Mutating a nanobody against a bleomycin resistance protein

Target, bleomycin resistance protein from Micromonosporaceae: MSERSFSPVIPFLRYQDPTAAVDWLVNAFGLERFDVTEVDGEVVHAELSWGNATIQLGGGGPNDSLGMVSPRELPATSGGVYICVGDAADVDKHYQRSVQAGAKLVYELHDTSYGSRDYGVYDLEGHVWSFGSYLPREASA

Starting nanobody, numbered sequentially along the chain: EVQLVESGGGLVQAGESLRLSCAASGSISGLVVAGWYRQPPGKQREGVAAILHFDDIYYAESVKGRFAISKANAKNTVYLQMNSLRPEDTAVYYCKVTRNGKKYWGQGTQVTVSS

Here is the predicted structure of the unmutated complex.
């Protein structure tokens, strides 16, 4: 019996406005709040979930010991997050949700050559996200 | 099973100091994100101080310069040093720790500051 009921890989992202980012990511992408740390009513650290996976986020800039900043302060980003959201119909629904929330496309919803449905968007501050039906390994039973 | 044991609260006069401690028991060996929260009489719980990954520290403006959060990793203990206490600091103080996808809260310790 594994004690790890959650994915051990945890992306962490930085935002100029992490309070707004939490709300936007929940609304646009359907992520769920697991834990939110606020000081003076502003988010300083948040953990959002998708199934057994967790994504961490917080503010960047001068108070960030890793020197990370939002993509708003960069000419480009070199990272991205991919989420398998289910089957092709689930991807289509997720796509409509993201577009209705105002996500800007990186690339259009399409069928890949390997039988997956897929699309990519920027979030509110320019982080790149991809959503699809591709699952690189079968989930543990 | 992990428990957080808070101590160090009490009744003090304005201008005095208190040091709160929050010790984790059981199998938890390190702290990832820790914070102190307080609930003043008749009000909602509010975040006062947090220490995050890589020791980034945040304070509520009302306590900045007066309160100091720290941790002793070898003891799995988080501290809140509270100096120059004011009657407005009167509250139940709670410790919260998040580690590996689990959240733990202390039972709370009363701090009362008389004028």
């Amino acid at each position: 019996m594994s004690e790890r009921s959650f994915s051990p890989v945890i992306p962490f992202l930085r935002y100029q406005d992490p309070t707004a980012a939490v709300d936007w990511l929940v609304n646009a992408f359907g992520l769920e709040r697991f834990d939110v740390t606020e000081v003076d009513g502003e988010v300083v650290h948040a953990e959002l979930s998708w199934g057994n996976a967790t994504i961490q986020l917080g503010g960047g800039g001068p108070n960030d010991s890793l020197g990370m900043v939002s993509p708003r302060e960069l000419p480009a980003t070199s990272g991205g997050v991919y989420i398998c959201v289910g089957d092709a119909a689930d991807v289509d629904k997720h796509y409509q949700r993201s577009v209705q929330a105002g996500a800007k496309l990186v690339y259009e919803l399409h069928d890949t050559s390997y039988g997956s449905r897929d699309y990519g968007v920027y979030d509110l501050e320019g982080h790149v996200w991809s959503f699809g039906s591709y699952l690189p390994r079968e989930a543990s039973a | 099973e992990v428990q957080l044991v808070e101590s160090g609260g009490g009744l003090v006069q304005a201008g005095e100091s208190l040091r709160l401690s929050c010790a984790a028991s059981g199998s938890i060996s390190g702290l990832v994100v820790a914070g102190w929260y307080r609930q003043p009489p008749g009000k909602q719980r509010e975040g006062v101080a947090a220490i995050l990954h890589f020791d980034d520290i945040y304070y509520a403006e009302s306590v900045k310069g007066r309160f100091a959060i720290s941790k002793a990793n070898a003891k799995n203990t988080v501290y809140l040093q509270m100096n120059s206490l004011r009657p407005e600091d009167t509250a139940v103080y709670y410790c919260k720790v998040t580690r590996n996808g689990k959240k733990y809260w202390g039972q709370g310790t009363q701090v009362t500051v008389s004028s």

All structures and binding effects here were predicted from modelled interfaces, not measured.

Trial 1. When Phe54→Gly + Lys103→Glu was introduced, predicted binding was severely impaired. In CDR2, Phe54 had rested against the target's Leu66, which glycine could not reach. In CDR3, Glu103 lost lysine's contacts with target Phe34 and put a negative charge beside target Asp35. Lost packing and repulsion probably both hurt, and the starting design stayed.

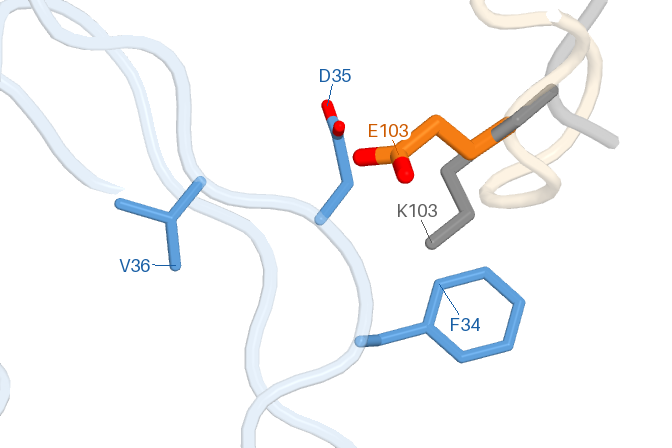
Lys103→Glu near target Phe34 and Asp35, with the old side chain gray, the new one orange and target residues blue. Dashes in these pictures mark polar contacts in a single prediction; the text counts only contacts that most of the models share.

Trial 2. Predicted binding under Leu52→Val + Asp56→Thr was impaired, so neither CDR2 mutation was kept. The shorter Val52 still met target His45 but lost Val44. Thr56 removed a like-charge pairing with target Asp64 and still hydrogen-bonded to Ser65, but gave up aspartate's packing and backbone bond there. These losses apparently outweighed any electrostatic relief.

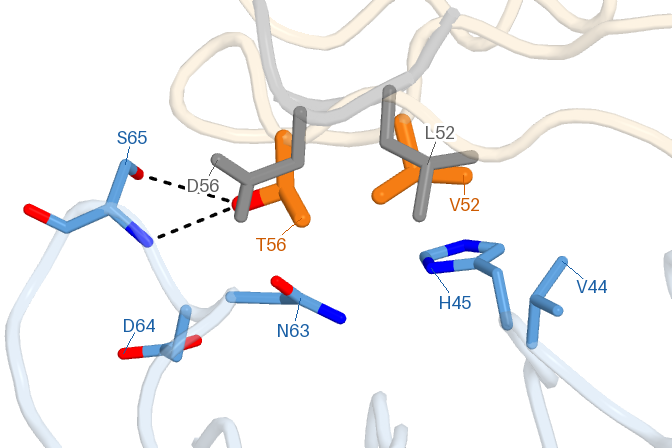
Asp56→Thr + Leu52→Val near target Val44, His45, Asp64 and Ser65.

Trial 3. The predicted affinity of the Val32→Ser + Gly101→Arg variant came out ahead, making it the best design so far. Position 32 in CDR1 had no steady contact either way. In CDR3, Gly101 had only grazed target Phe6 and Phe34, whereas arginine lay against both rings and hydrogen-bonded to the target's Thr54 and Gly51 backbone. That long, polar-tipped side chain probably drove the gain, even though the binder's Lys103 let go of Phe34.

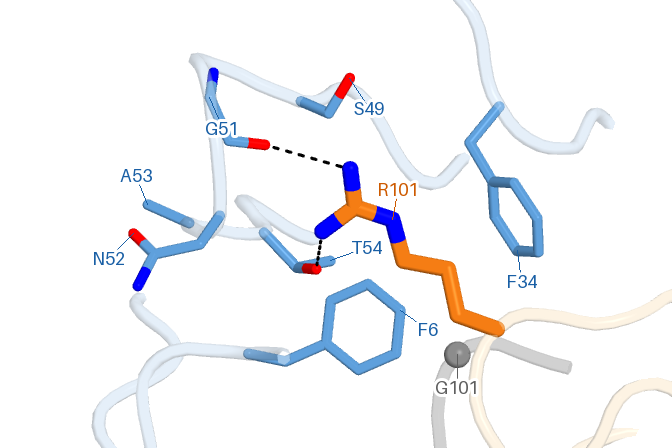
Gly101→Arg near target Phe6, Phe34, Gly51 and Thr54.

Trial 4. The verdict on His53→Gly + Arg101→Gly was sharply reduced predicted binding. His53 in CDR2 had been packing against and hydrogen-bonding to target Gln56, and glycine did neither. Reverting position 101 erased arginine's aromatic packing and hydrogen bonds. The binder's Lys103 regained target Phe34, which apparently could not compensate, and both mutations were dropped.

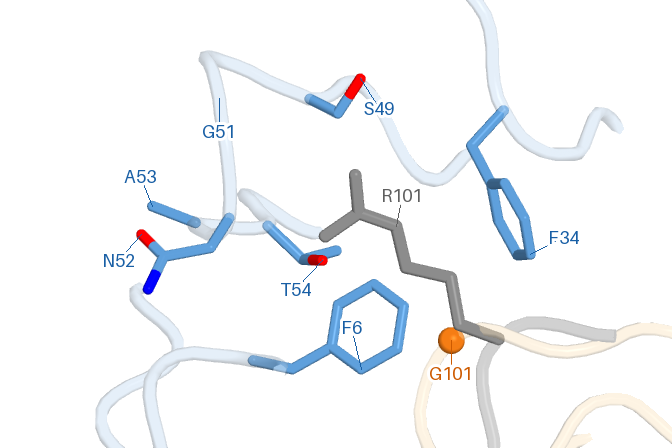
Arg101→Gly near target Phe6, Phe34, Gly51 and Thr54.

Trial 5. Phe54→Thr + Thr98→Val amounted to a predicted upgrade, and both were carried forward. The binder's Thr54 still reached target Leu66, so a ring seemed unnecessary. Val98 in CDR3 stayed against target Asp35, losing the hydrogen bond to it and the contact with Phe34. The benefit may have been indirect: the binder's Ser32 now hydrogen-bonded to target Glu47, while its Val33 packed against target Thr37 and its Lys96 hydrogen-bonded to that same threonine.

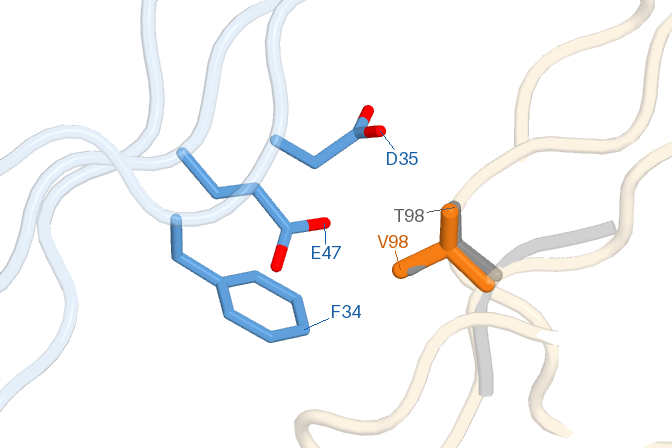
Thr98→Val near target Phe34, Asp35 and Glu47.

Trial 6. In the predictions, Tyr59→Ser + Lys102→Arg appeared neutral and was not adopted. Before and after, position 59 in CDR2 only brushed target Val39 and Asp40, and position 102 in CDR3 only brushed target Phe34. Such peripheral side chains presumably had little to lose.

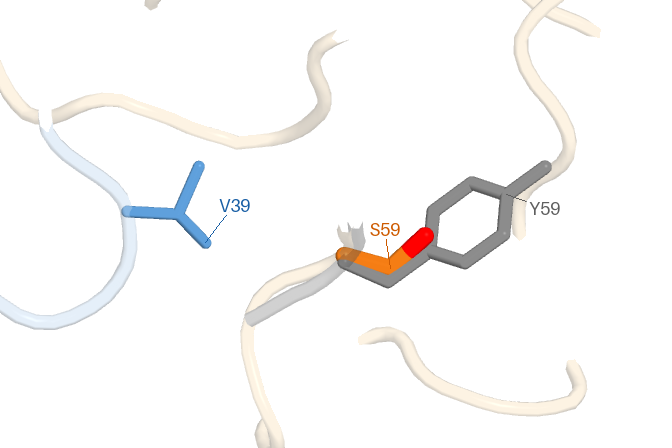
Tyr59→Ser near target Val39.

Trial 7. With Thr54→Asp + Ile57→Pro + Tyr58→Arg + Val98→Pro introduced, predicted binding was impaired, and the set was discarded. Asp54 traded packing against target Leu66 for a hydrogen bond to Ser65. In CDR2, Arg58 kept target Val44 but lost Asn63, and Pro57 made no steady contact. Pro98 largely withdrew from target Asp35. New framework contacts around target Glu38 and Asp40 suggested a shifted binder, perhaps because the prolines constrained its backbone.

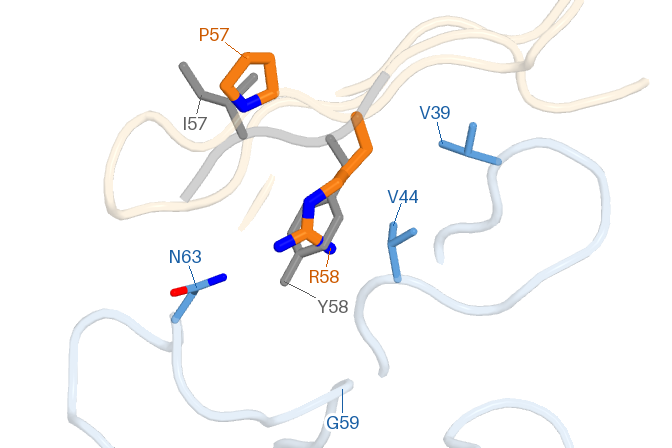
Tyr58→Arg + Ile57→Pro near target Val39, Val44 and Asn63.

Trial 8. Predicted binding under Asp56→Glu + Ile57→Leu + Tyr59→Asn + Lys96→Asp was badly impaired, and none was kept. Glu56 left target Ser65 for a salt bridge with Arg14, Leu57 gained a backbone hydrogen bond to target Asn63, and Asn59 stayed peripheral. The likeliest culprit was Asp96 in CDR3, since reversing the charge removed both the salt bridge to target Asp35 and the hydrogen bond to Thr37.

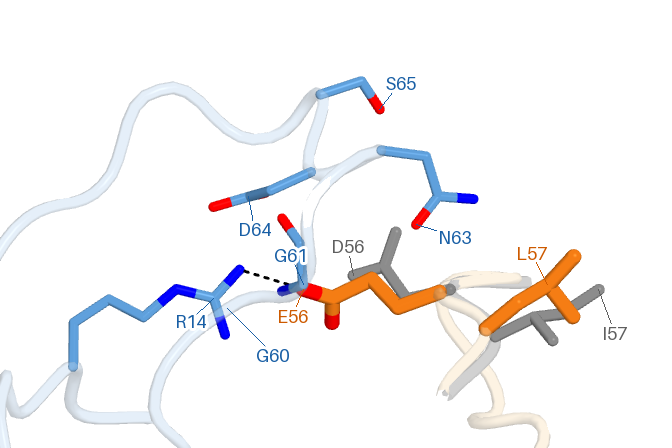
Asp56→Glu + Ile57→Leu near target Arg14, Asn63, Asp64 and Ser65.

Trial 9. The modelled affinity of Asp56→Glu + Ile57→Thr + Tyr58→Phe + Tyr59→Phe came out even, leaving the best design so far unchanged. Glu56 again exchanged target Ser65 for Arg14, and Thr57 hydrogen-bonded to target Asn63. Phe58 held target Val44 while swapping Asn63 for Gly60 and Gly61, and Phe59 remained marginal. Contacts with target Thr37 were lost, perhaps offsetting the gains. Glu56 being tolerated here strengthened the case against Asp96.

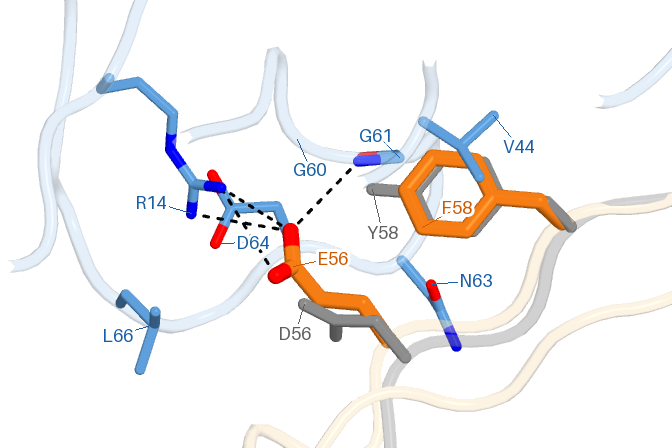
Asp56→Glu + Tyr58→Phe near target Arg14, Val44, Gly60 and Gly61.

Trial 10. The verdict on Val33→Asn + Thr54→Tyr was much weaker predicted binding, so both were dropped. Asn33 in CDR1 kept target His45 and hydrogen-bonded to Asp35, but lost valine's packing against Thr37. Tyr54 retained target Leu66 and added a hydrogen bond to Arg14, while the binder's Lys103 lost target Phe34. The new polar contacts may have been poor substitutes for packing, though they did not clearly explain so large a drop.

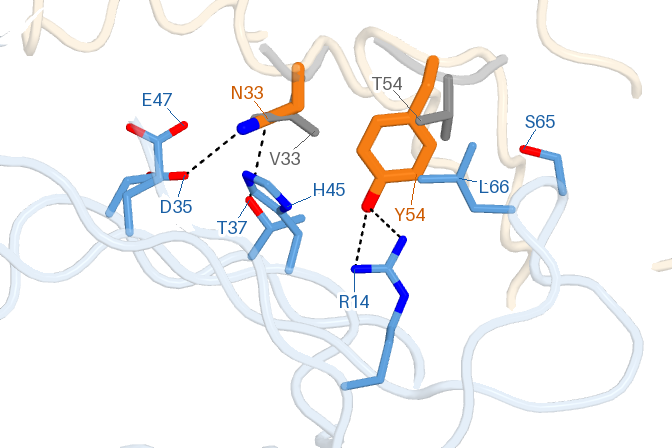
Val33→Asn + Thr54→Tyr near target Arg14, Asp35, Thr37 and Leu66.

Trial 11. Lys102→Ile + Lys103→Phe was a major predicted downgrade and was not kept. Ile102 remained peripheral. Phe103 lay against target Phe34 but lost lysine's hydrogen bond to that backbone and its contact with Asp35. The binder also lost its Thr37 contacts on the target. Removing two positive charges near this acidic strand probably cost more than an aromatic pairing could repay.

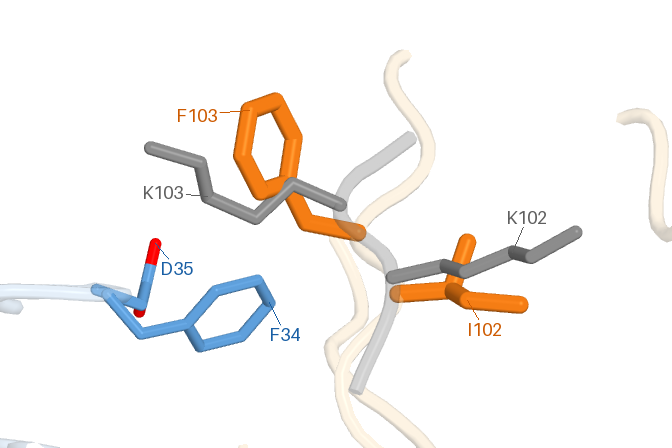
Lys103→Phe + Lys102→Ile near target Phe34 and Asp35.

Trial 12. In the predictions, Ser32→Phe + Leu52→Ile + Thr54→Pro + Arg101→His appeared to compromise binding, and the set was discarded. Ile52 and Pro54 preserved the packing against target His45 and Leu66. Phe32 exchanged the hydrogen bond to target Glu47 for packing against Ile10 and Gln56. His101 still met target Phe6 and Thr54 but lost Phe34 and the backbone bonds to Gly51 and Ala53, suggesting it was too short to replace arginine.

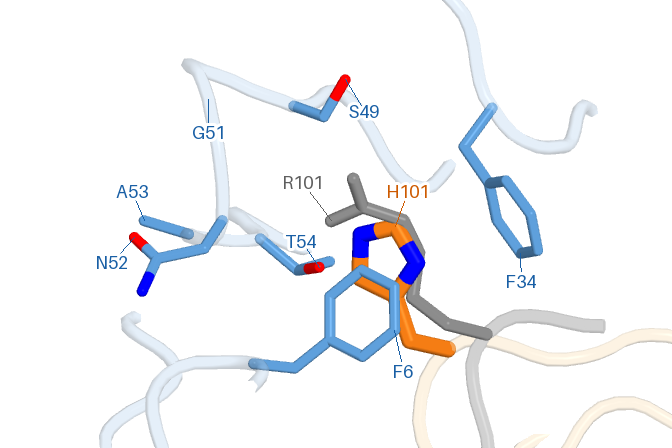
Arg101→His near target Phe6, Phe34, Gly51, Ala53 and Thr54.

Trial 13. When Ser32→Thr + Ile57→Val + Tyr59→Phe + Lys103→Arg was introduced, predicted binding was essentially unchanged, and the best design so far stood. Thr32 kept a hydroxyl bonded to target Glu47, and positions 57 and 59 contributed little before or after. Arg103 retained the hydrogen bond to target Phe34's backbone and exchanged lysine's packing for a salt bridge with Asp35, plausibly an even trade.

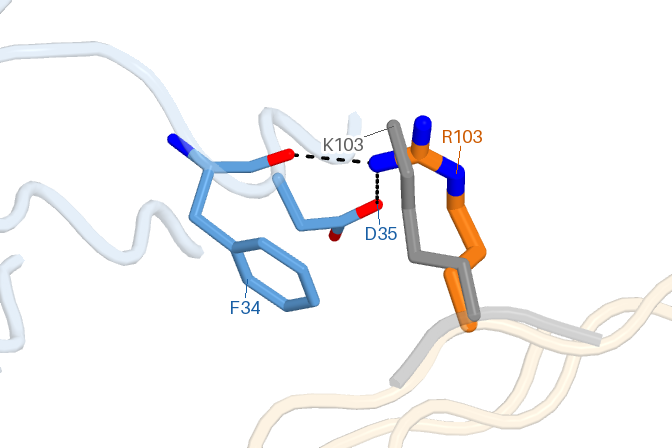
Lys103→Arg near target Phe34 and Asp35.

Trial 14. Predicted binding under Asp56→Tyr + Arg101→Asn + Lys102→Arg + Lys103→Arg was heavily impaired, and none was adopted. Arg102 and Arg103 formed salt bridges with target Glu3 and Asp35, respectively. However, Tyr56 lost aspartate's contacts with target Asp64 and Ser65, and Asn101 kept target Phe6 and Thr54 but missed Phe34 and the backbone of Gly51 and Ala53. Those losses were the probable cause, since both new arginines had appeared in neutral trials.

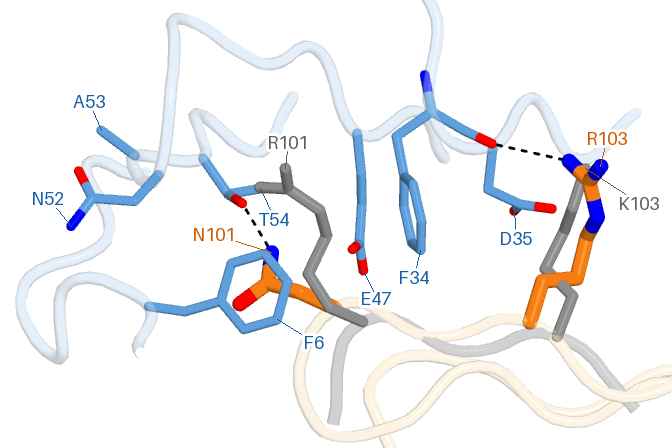
Arg101→Asn + Lys103→Arg near target Phe6, Phe34, Asp35 and Thr54.

Trial 15. The predicted affinity of His53→Gly + Tyr58→Phe + Lys102→Arg + Lys103→Arg came out ahead, and all were kept. His53 by now only skimmed target His45 and Gln56, so glycine sacrificed little, which pointed to Arg101 as the main loss in trial 4. Phe58 kept target Val44 but lost Asn63, and Arg102 was peripheral. Arg103 left the ring of target Phe34 but held its backbone, and both packed against and salt-bridged Asp35. That may have helped, but the contacts did not single out a cause.

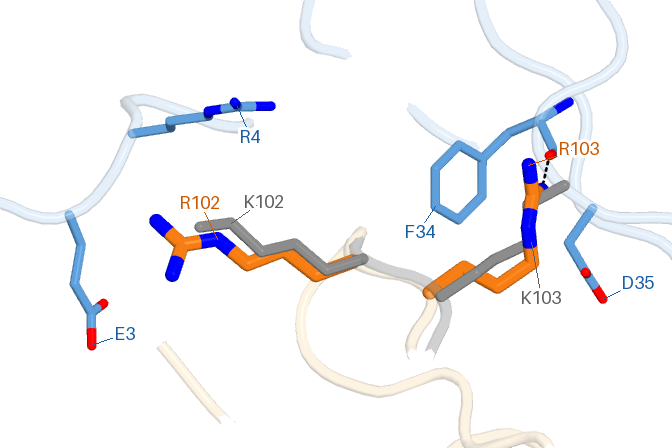
Lys103→Arg + Lys102→Arg near target Glu3, Phe34 and Asp35.

The best design overall combined the mutations of trials 3, 5 and 15. It had a confidently modelled interface and was predicted to bind far better than the start.

Final sequence: EVQLVESGGGLVQAGESLRLSCAASGSISGLSVAGWYRQPPGKQREGVAAILGTDDIFYAESVKGRFAISKANAKNTVYLQMNSLRPEDTAVYYCKVVRNRRRYWGQGTQVTVSS

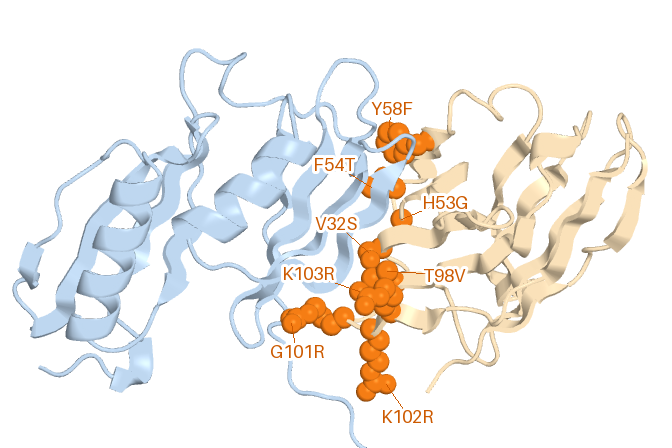
The final complex, with the target pale blue, the binder pale orange and side chains that differ from the start as orange spheres.

So what does this target want? Mutations were always tested together, so each preference is an inference. The predictions favor a positively charged CDR3: Lys96 and lysine or arginine at 103 beside target Asp35, and Arg101 reaching from target Phe6 to the backbone around Gly51. They favor compact packing from the binder's Val33 against target Thr37 and His45, Leu52 against His45, Thr54 against Leu66 and Val98 against Asp35, plus an aromatic ring at 58 against Val44. Binder position 32 suits a small hydroxyl for target Glu47, and 56 suits an acid, either aspartate for target Ser65 or glutamate for Arg14. Binder positions 57, 59 and 102 seem more forgiving. The predictions argue against acids at 96 or 103, an aromatic at 103, shorter side chains at 101, and giving up established packing merely to add a hydrogen bond.